# Fitting a helical minibinder to Phage Tail Protein X

A tryptophan near the acidic C-terminal end of Phage Tail Protein X, a target of bacterial origin, was the landmark of this binding site: all three helices of the starting 76-residue minibinder touched it. The rest of the site mixed hydrophobic side chains with acidic ones. Every structure here was computed, and every change in binding was a prediction rather than a measurement.

Target sequence: MDEYITVQGDTWDIIAREQLGDEKYIGQLIDCNLKYIDMVIFSAGVSLAIPEIDSEEEEDTDLPPWRVDDDE

Starting binder: SNAARARMLAILKNMFDNQTYAFNYFMRKGDKDKARLAYEVLVRLGARIIRVSGGEPRTTRASERALRRHRAALAQ

The two are predicted to dock like this:
Amino acid sequence: MDEYITVQGDTWDIIAREQLGDEKYIGQLIDCNLKYIDMVIFSAGVSLAIPEIDSEEEEDTDLPPWRVDDDE
Amino acid sequence: SNAARARMLAILKNMFDNQTYAFNYFMRKGDKDKARLAYEVLVRLGARIIRVSGGEPRTTRASERALRRHRAALAQ
Repeated sequence: MDEYITVQGDTWDIIAREQLGDEKYIGQLIDCNLKYIDMVIFSAGVSLAIPEIDSEEEEDTDLPPWRVDDDE
Repeated sequence: SNAARARMLAILKNMFDNQTYAFNYFMRKGDKDKARLAYEVLVRLGARIIRVSGGEPRTTRASERALRRHRAALAQ
């Protein structure tokens, strides 16, 4: 498990994309950094644990609800 | 201003999406304690989204509907 130091304006999706390759890994990222679960926008200098994602990774195919709000 | 409100809404909606990813991950793992933590963040974000939108009906309905689905999933 590696360490990442945030920059001003980082968010969970940015970090997941840049450090883990895809925003679908946000759950794994937050699980390793649970004390920051309610963070909206990171200030610079926060130390986050970066989990390893390998062949056992789960696929998360659920779409966020905001992207399908007109199906009803 | 309208531009500042729109930017804040985009940020809050993006954070709601991020927490939805976390909620779904914890539910899939069967970790309902952590799923409940993510759900509580979603509730707070949903309330902020509605307030910042000025109660705009489409935004309000989308937020409340998403929270209802997640609460129902936790009850199963």

Each design made one substitution in the template, meaning the best binder found up to that point.

## The first helix against the target's D13 and D31

N14D was expected to reduce affinity sharply. The binder's N14 had formed a hydrogen bond with the target's D13, and with aspartate there, no reliable complex could be modelled. The swap preserved shape but replaced a hydrogen-bond donor with a negative charge, which D13 probably repelled.

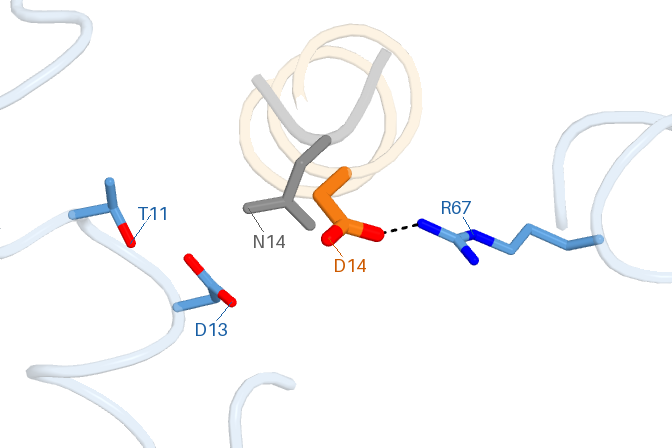
N14D beside target T11, D13 and R67, with the old side chain in gray, the new one in orange and target residues in blue. Throughout, dashed lines are the polar contacts of just the one model drawn; the description keeps to bonds found in a majority of the models.

F26M was computed to be strongly unfavorable. The binder's F26 had rested against the target's D31, whereas the methionine variant found no dependable placement. A flexible chain may have been a poor substitute for a broad, rigid ring.

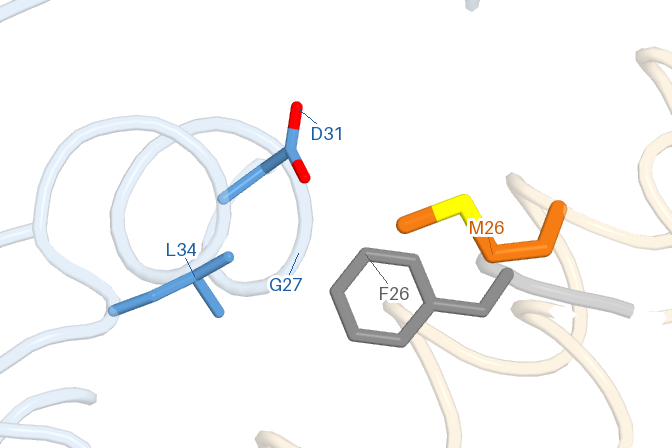
F26M near target G27, D31 and L34.

For Y25D, a large reduction in affinity was expected. The binder's tyrosine had lain across G27, Q28 and D31 on a target helix, and without it the binding geometry became uncertain. Aspartate likely covered too little of that surface while bringing a like charge toward D31.

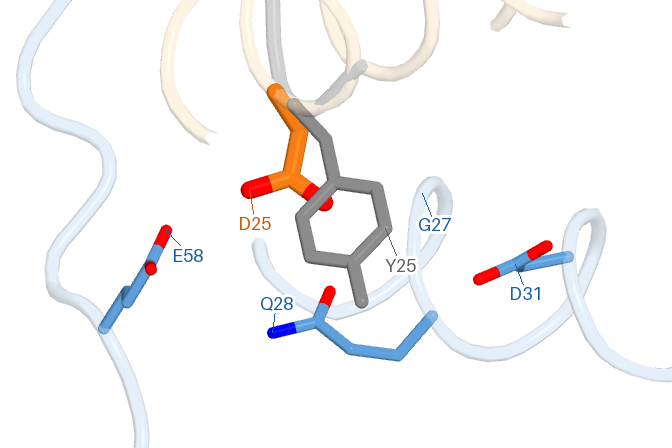
Y25D laid onto the template's pose, with target G27, Q28, D31 and E58.

N18E was also computed to be highly unfavorable. The binder's N18 had touched target W12, D13 and I26 and hydrogen-bonded to D13. The variant could not be positioned reliably, plausibly because a longer, negative side chain was crowded against that aspartate.

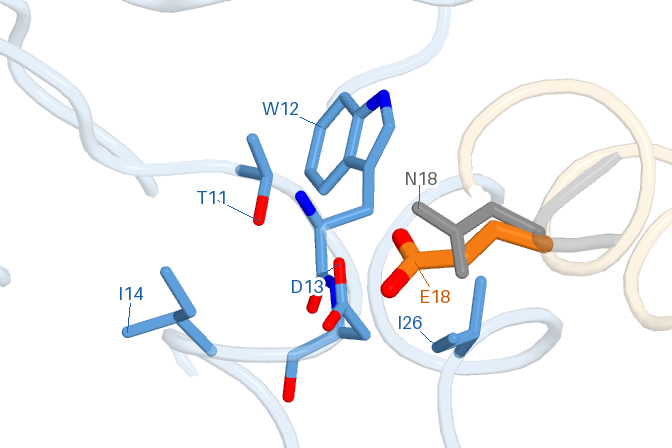
N18E laid onto the template's pose, with target W12, D13 and I26.

F26H was expected to reduce affinity greatly. Histidine kept a ring where the binder's phenylalanine had met target D31, yet gave no trustworthy complex. Together with the methionine result, this suggested that neither hydrophobicity nor aromaticity alone was enough here.

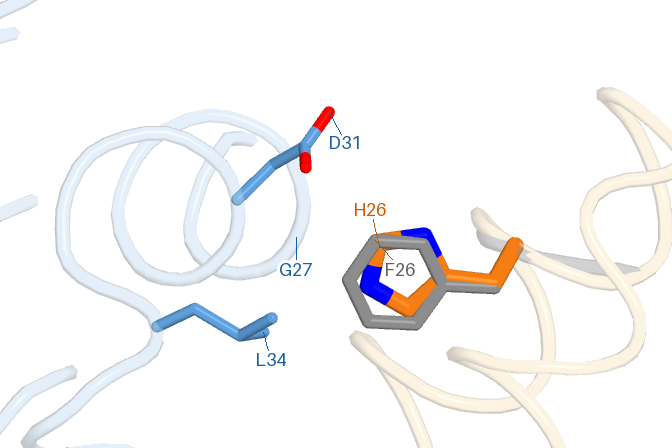
F26H overlaid on the template's pose, near target G27, D31 and L34.

## Beside the target's W66

D17E was computed to be unfavorable. The binder's D17 had leaned on target P64 and hydrogen-bonded to W66, but glutamate held no lasting contact. Binder K13, N18 and Y21 also lost their packing against target W66, W12 and I26, respectively, although binder R28 gained contact with target T61. One extra methylene apparently disturbed the fit along much of the helix.

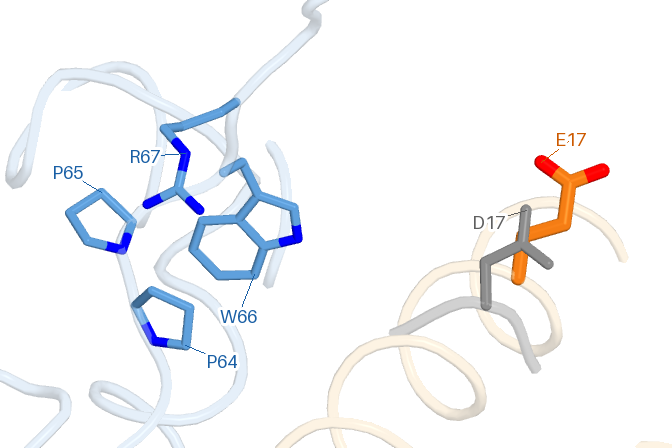
D17E beside target P64, P65, W66 and R67.

With D17S, affinity was expected to stay about the same, and the template was kept. Serine only grazed the target's W66, so the aspartate's contacts seemed dispensable. This position appeared to accept a shorter side chain more readily than a longer one of unchanged charge.

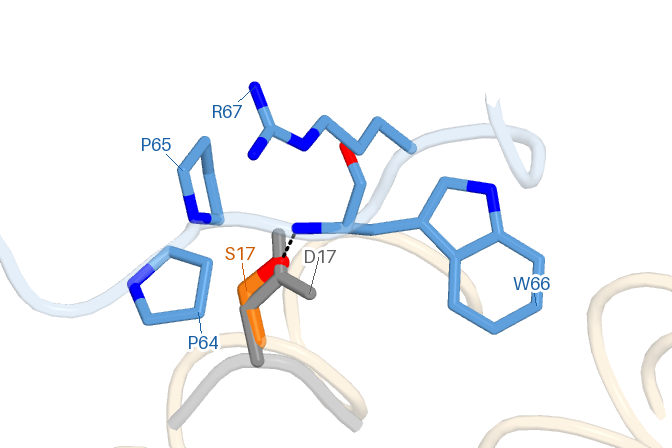
D17S beside target P64, P65, W66 and R67.

## The target surface from E23 to D38

Y25R was computed to be very unfavorable. The binder's packing against target G27, Q28 and D31 gave way to a poorly defined complex. Arginine might seem a natural partner for D31, but both charges had now fared badly at this position, pointing to the tyrosine's flat, neutral ring as the likely requirement.

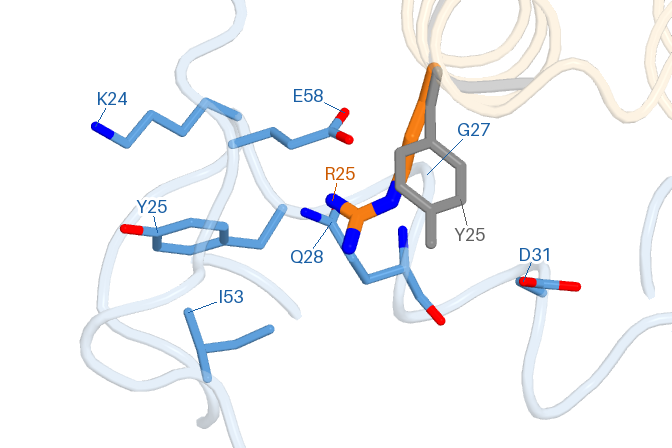
Y25R laid onto the template's pose, with target residues including G27, Q28 and D31.

Y21I was expected to enhance affinity greatly, and this design became the template. The binder's tyrosine had touched target E23, K24, I26 and D60, while isoleucine met only I26. Binder A62 and S63 also lost contact with target W66. A compact aliphatic group may have matched I26 better than a bulky ring among charged neighbors. A tally of contacts would have pointed the opposite way.

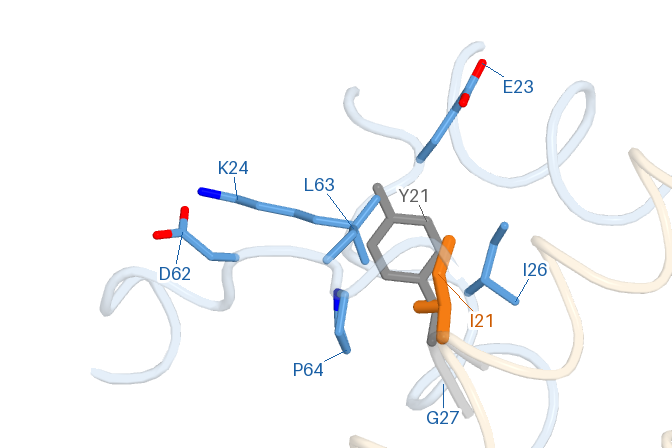
Y21I with target residues including E23, K24, I26 and G27.

On the new template, V41K was computed to be strongly unfavorable. V41, in the binder's second helix, had sat against target I37 and D38; lysine formed a salt bridge with D38 but left I37. Elsewhere, binder M15 lost target T11, and binder D17 lost a salt bridge to target R67. Gains by binder D17, Q19 and I21 with target W66, the I37 backbone and K24, respectively, did not compensate. The new charge pair probably could not repay the loss of hydrophobic packing.

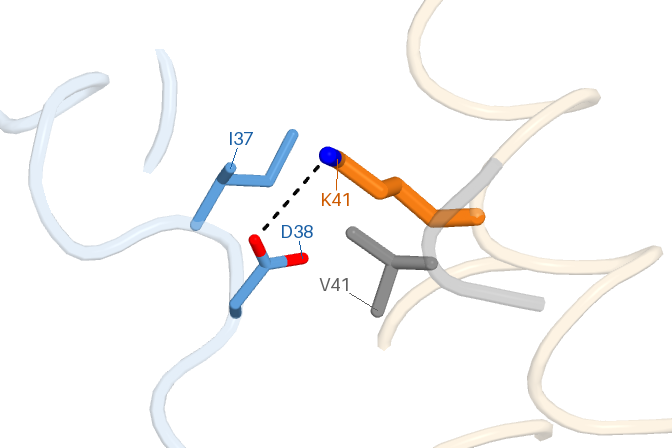
V41K next to target I37 and D38.

N18A was computed to be favorable and was carried forward alongside Y21I. Alanine gave up the asparagine's packing and hydrogen bond with target D13 but stayed against I26, and binder I21 gained contact with target K24. Alanine favors helices and has no polar group to strip of water, either of which could have helped. Read with N18E, the result suggested a spot suited to something small and uncharged.

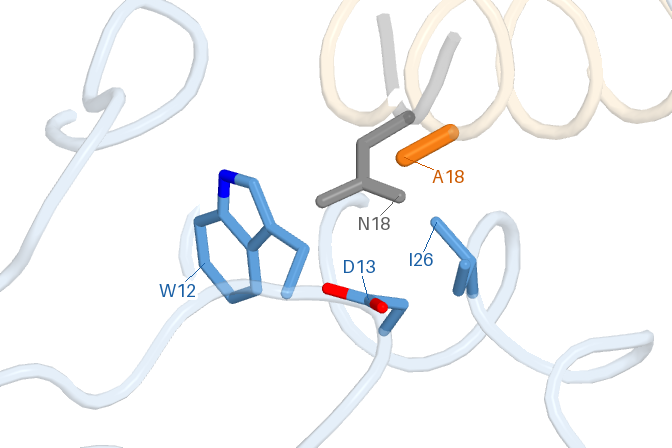
N18A beside target W12, D13 and I26.

## Outside the contact surface

M27I was expected to leave affinity essentially unchanged and was not adopted. Neither side chain at this position in the binder's first helix engaged the target consistently.

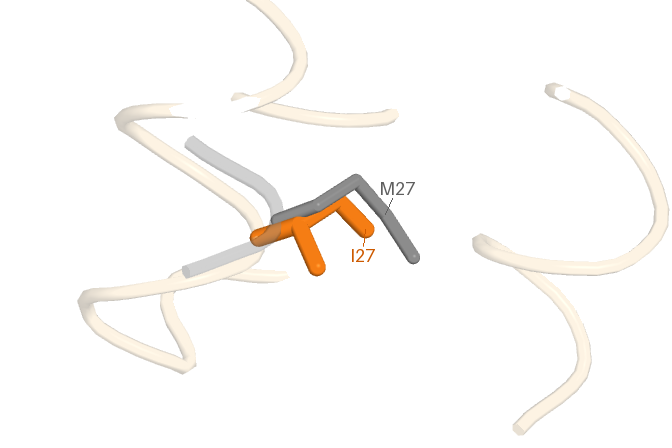
M27I, with no target residue close enough to be drawn.

E56D, in a binder loop, was computed to be neutral and was likewise set aside. The charge was preserved, and neither residue made a persistent contact with the target.

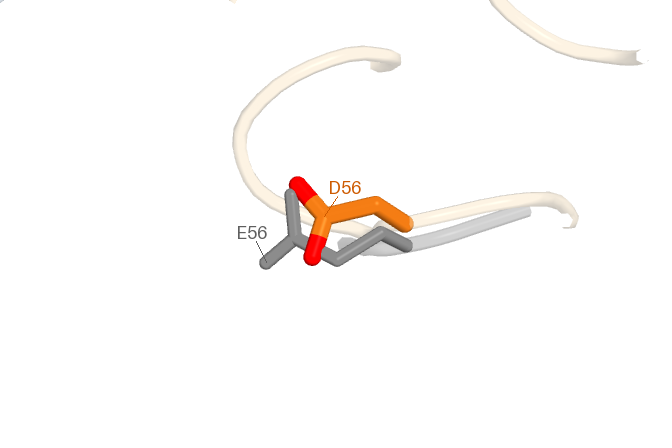
E56D, with no target residue near enough to show.

## Hydrophobic side chains around the interface

For M15G, little change in affinity was expected, so the template kept its methionine. Glycine gave up packing against target T11, D13 and V40, and binder I21 lost contact with target K24. The contacts did not explain why these losses cost so little.

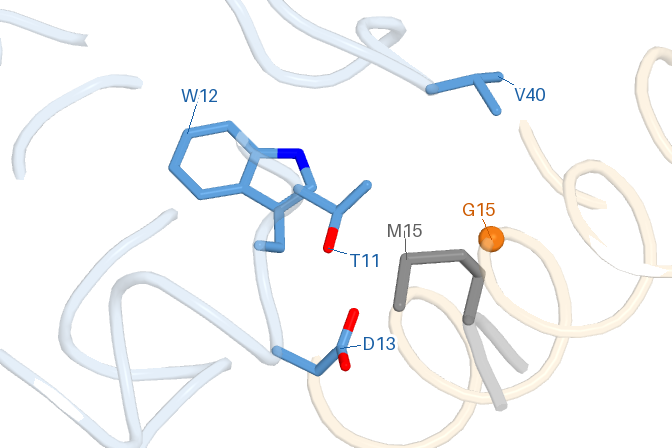
M15G near target T11, W12, D13 and V40.

F16M was expected to reduce affinity. The binder's F16 had rested on the target's W66, and methionine did not maintain that contact. A phenyl ring presumably offered the tryptophan a better packing surface than a mobile chain did.

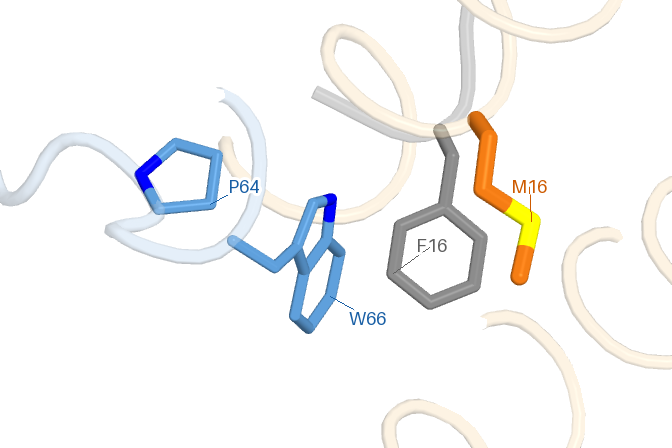
F16M beside target P64 and W66.

L37Q was computed to be unfavorable. L37, in the binder's second helix, had only brushed the target's I37; glutamine made no stable contact, and binder A18 lost its packing on target I26. So faint an original contact hardly explained the result, though leucine may have helped hold the binder's helices in position.

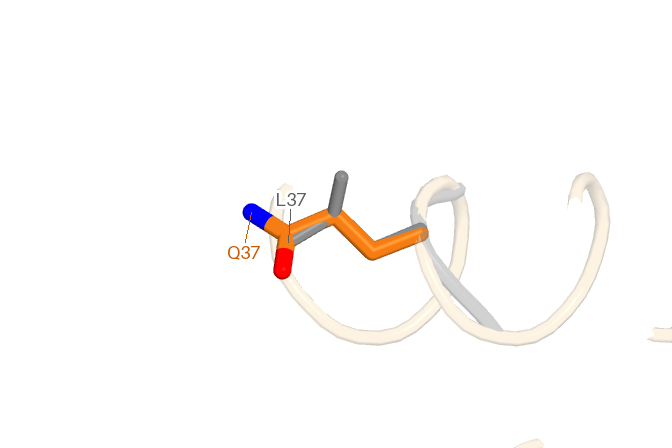
L37Q with the template laid onto the new pose and no target residue close enough to be drawn.

I11V was computed to be about neutral and was not retained. Both binder side chains packed against the target's I41, so the extra carbon of isoleucine seemed to add little.

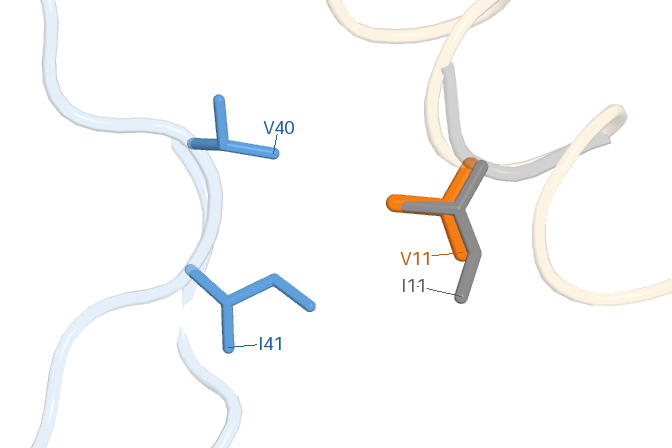
I11V next to target V40 and I41.

## The interface as a whole

The best design overall carried Y21I and N18A, and its predicted binding was far better than that of the starting binder.

Final binder: SNAARARMLAILKNMFDAQTIAFNYFMRKGDKDKARLAYEVLVRLGARIIRVSGGEPRTTRASERALRRHRAALAQ

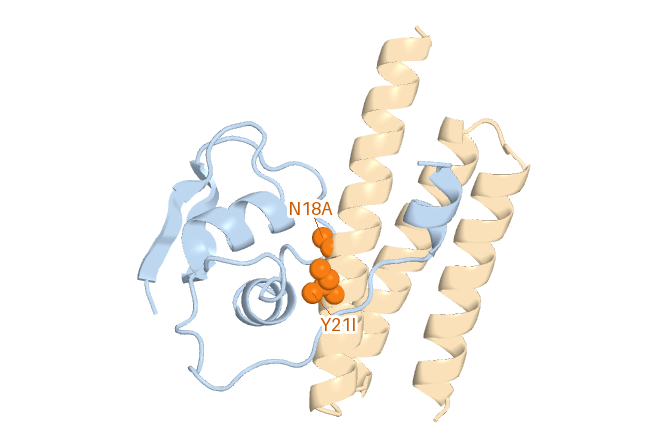
The final complex, with the target in pale blue, the binder in pale orange and the substituted side chains A18 and I21 as orange spheres.

The predictions favored a binder whose first helix carried most of the interface. Against the target's I26, they preferred compact nonpolar side chains: alanine at binder position 18 and isoleucine at 21. They favored keeping the binder's aromatic Y25 and F26 by target D31, its F16 on target W66, and its neutral N14 as a hydrogen-bond partner for target D13. On the second helix, hydrophobic L37 and V41 were preferred to the polar replacements tried. Binder position 17 accepted aspartate or serine but not the longer glutamate, while positions 11, 15, 27 and 56 each tolerated the one substitution tested.

The predictions argued against placing acidic residues beside the target's D13, replacing the binder's rings at 16, 25 and 26, or trading hydrophobic packing at binder position 41 for a salt bridge. Although the site was rich in acidic residues, they favored well-fitted nonpolar side chains over either added positive charge.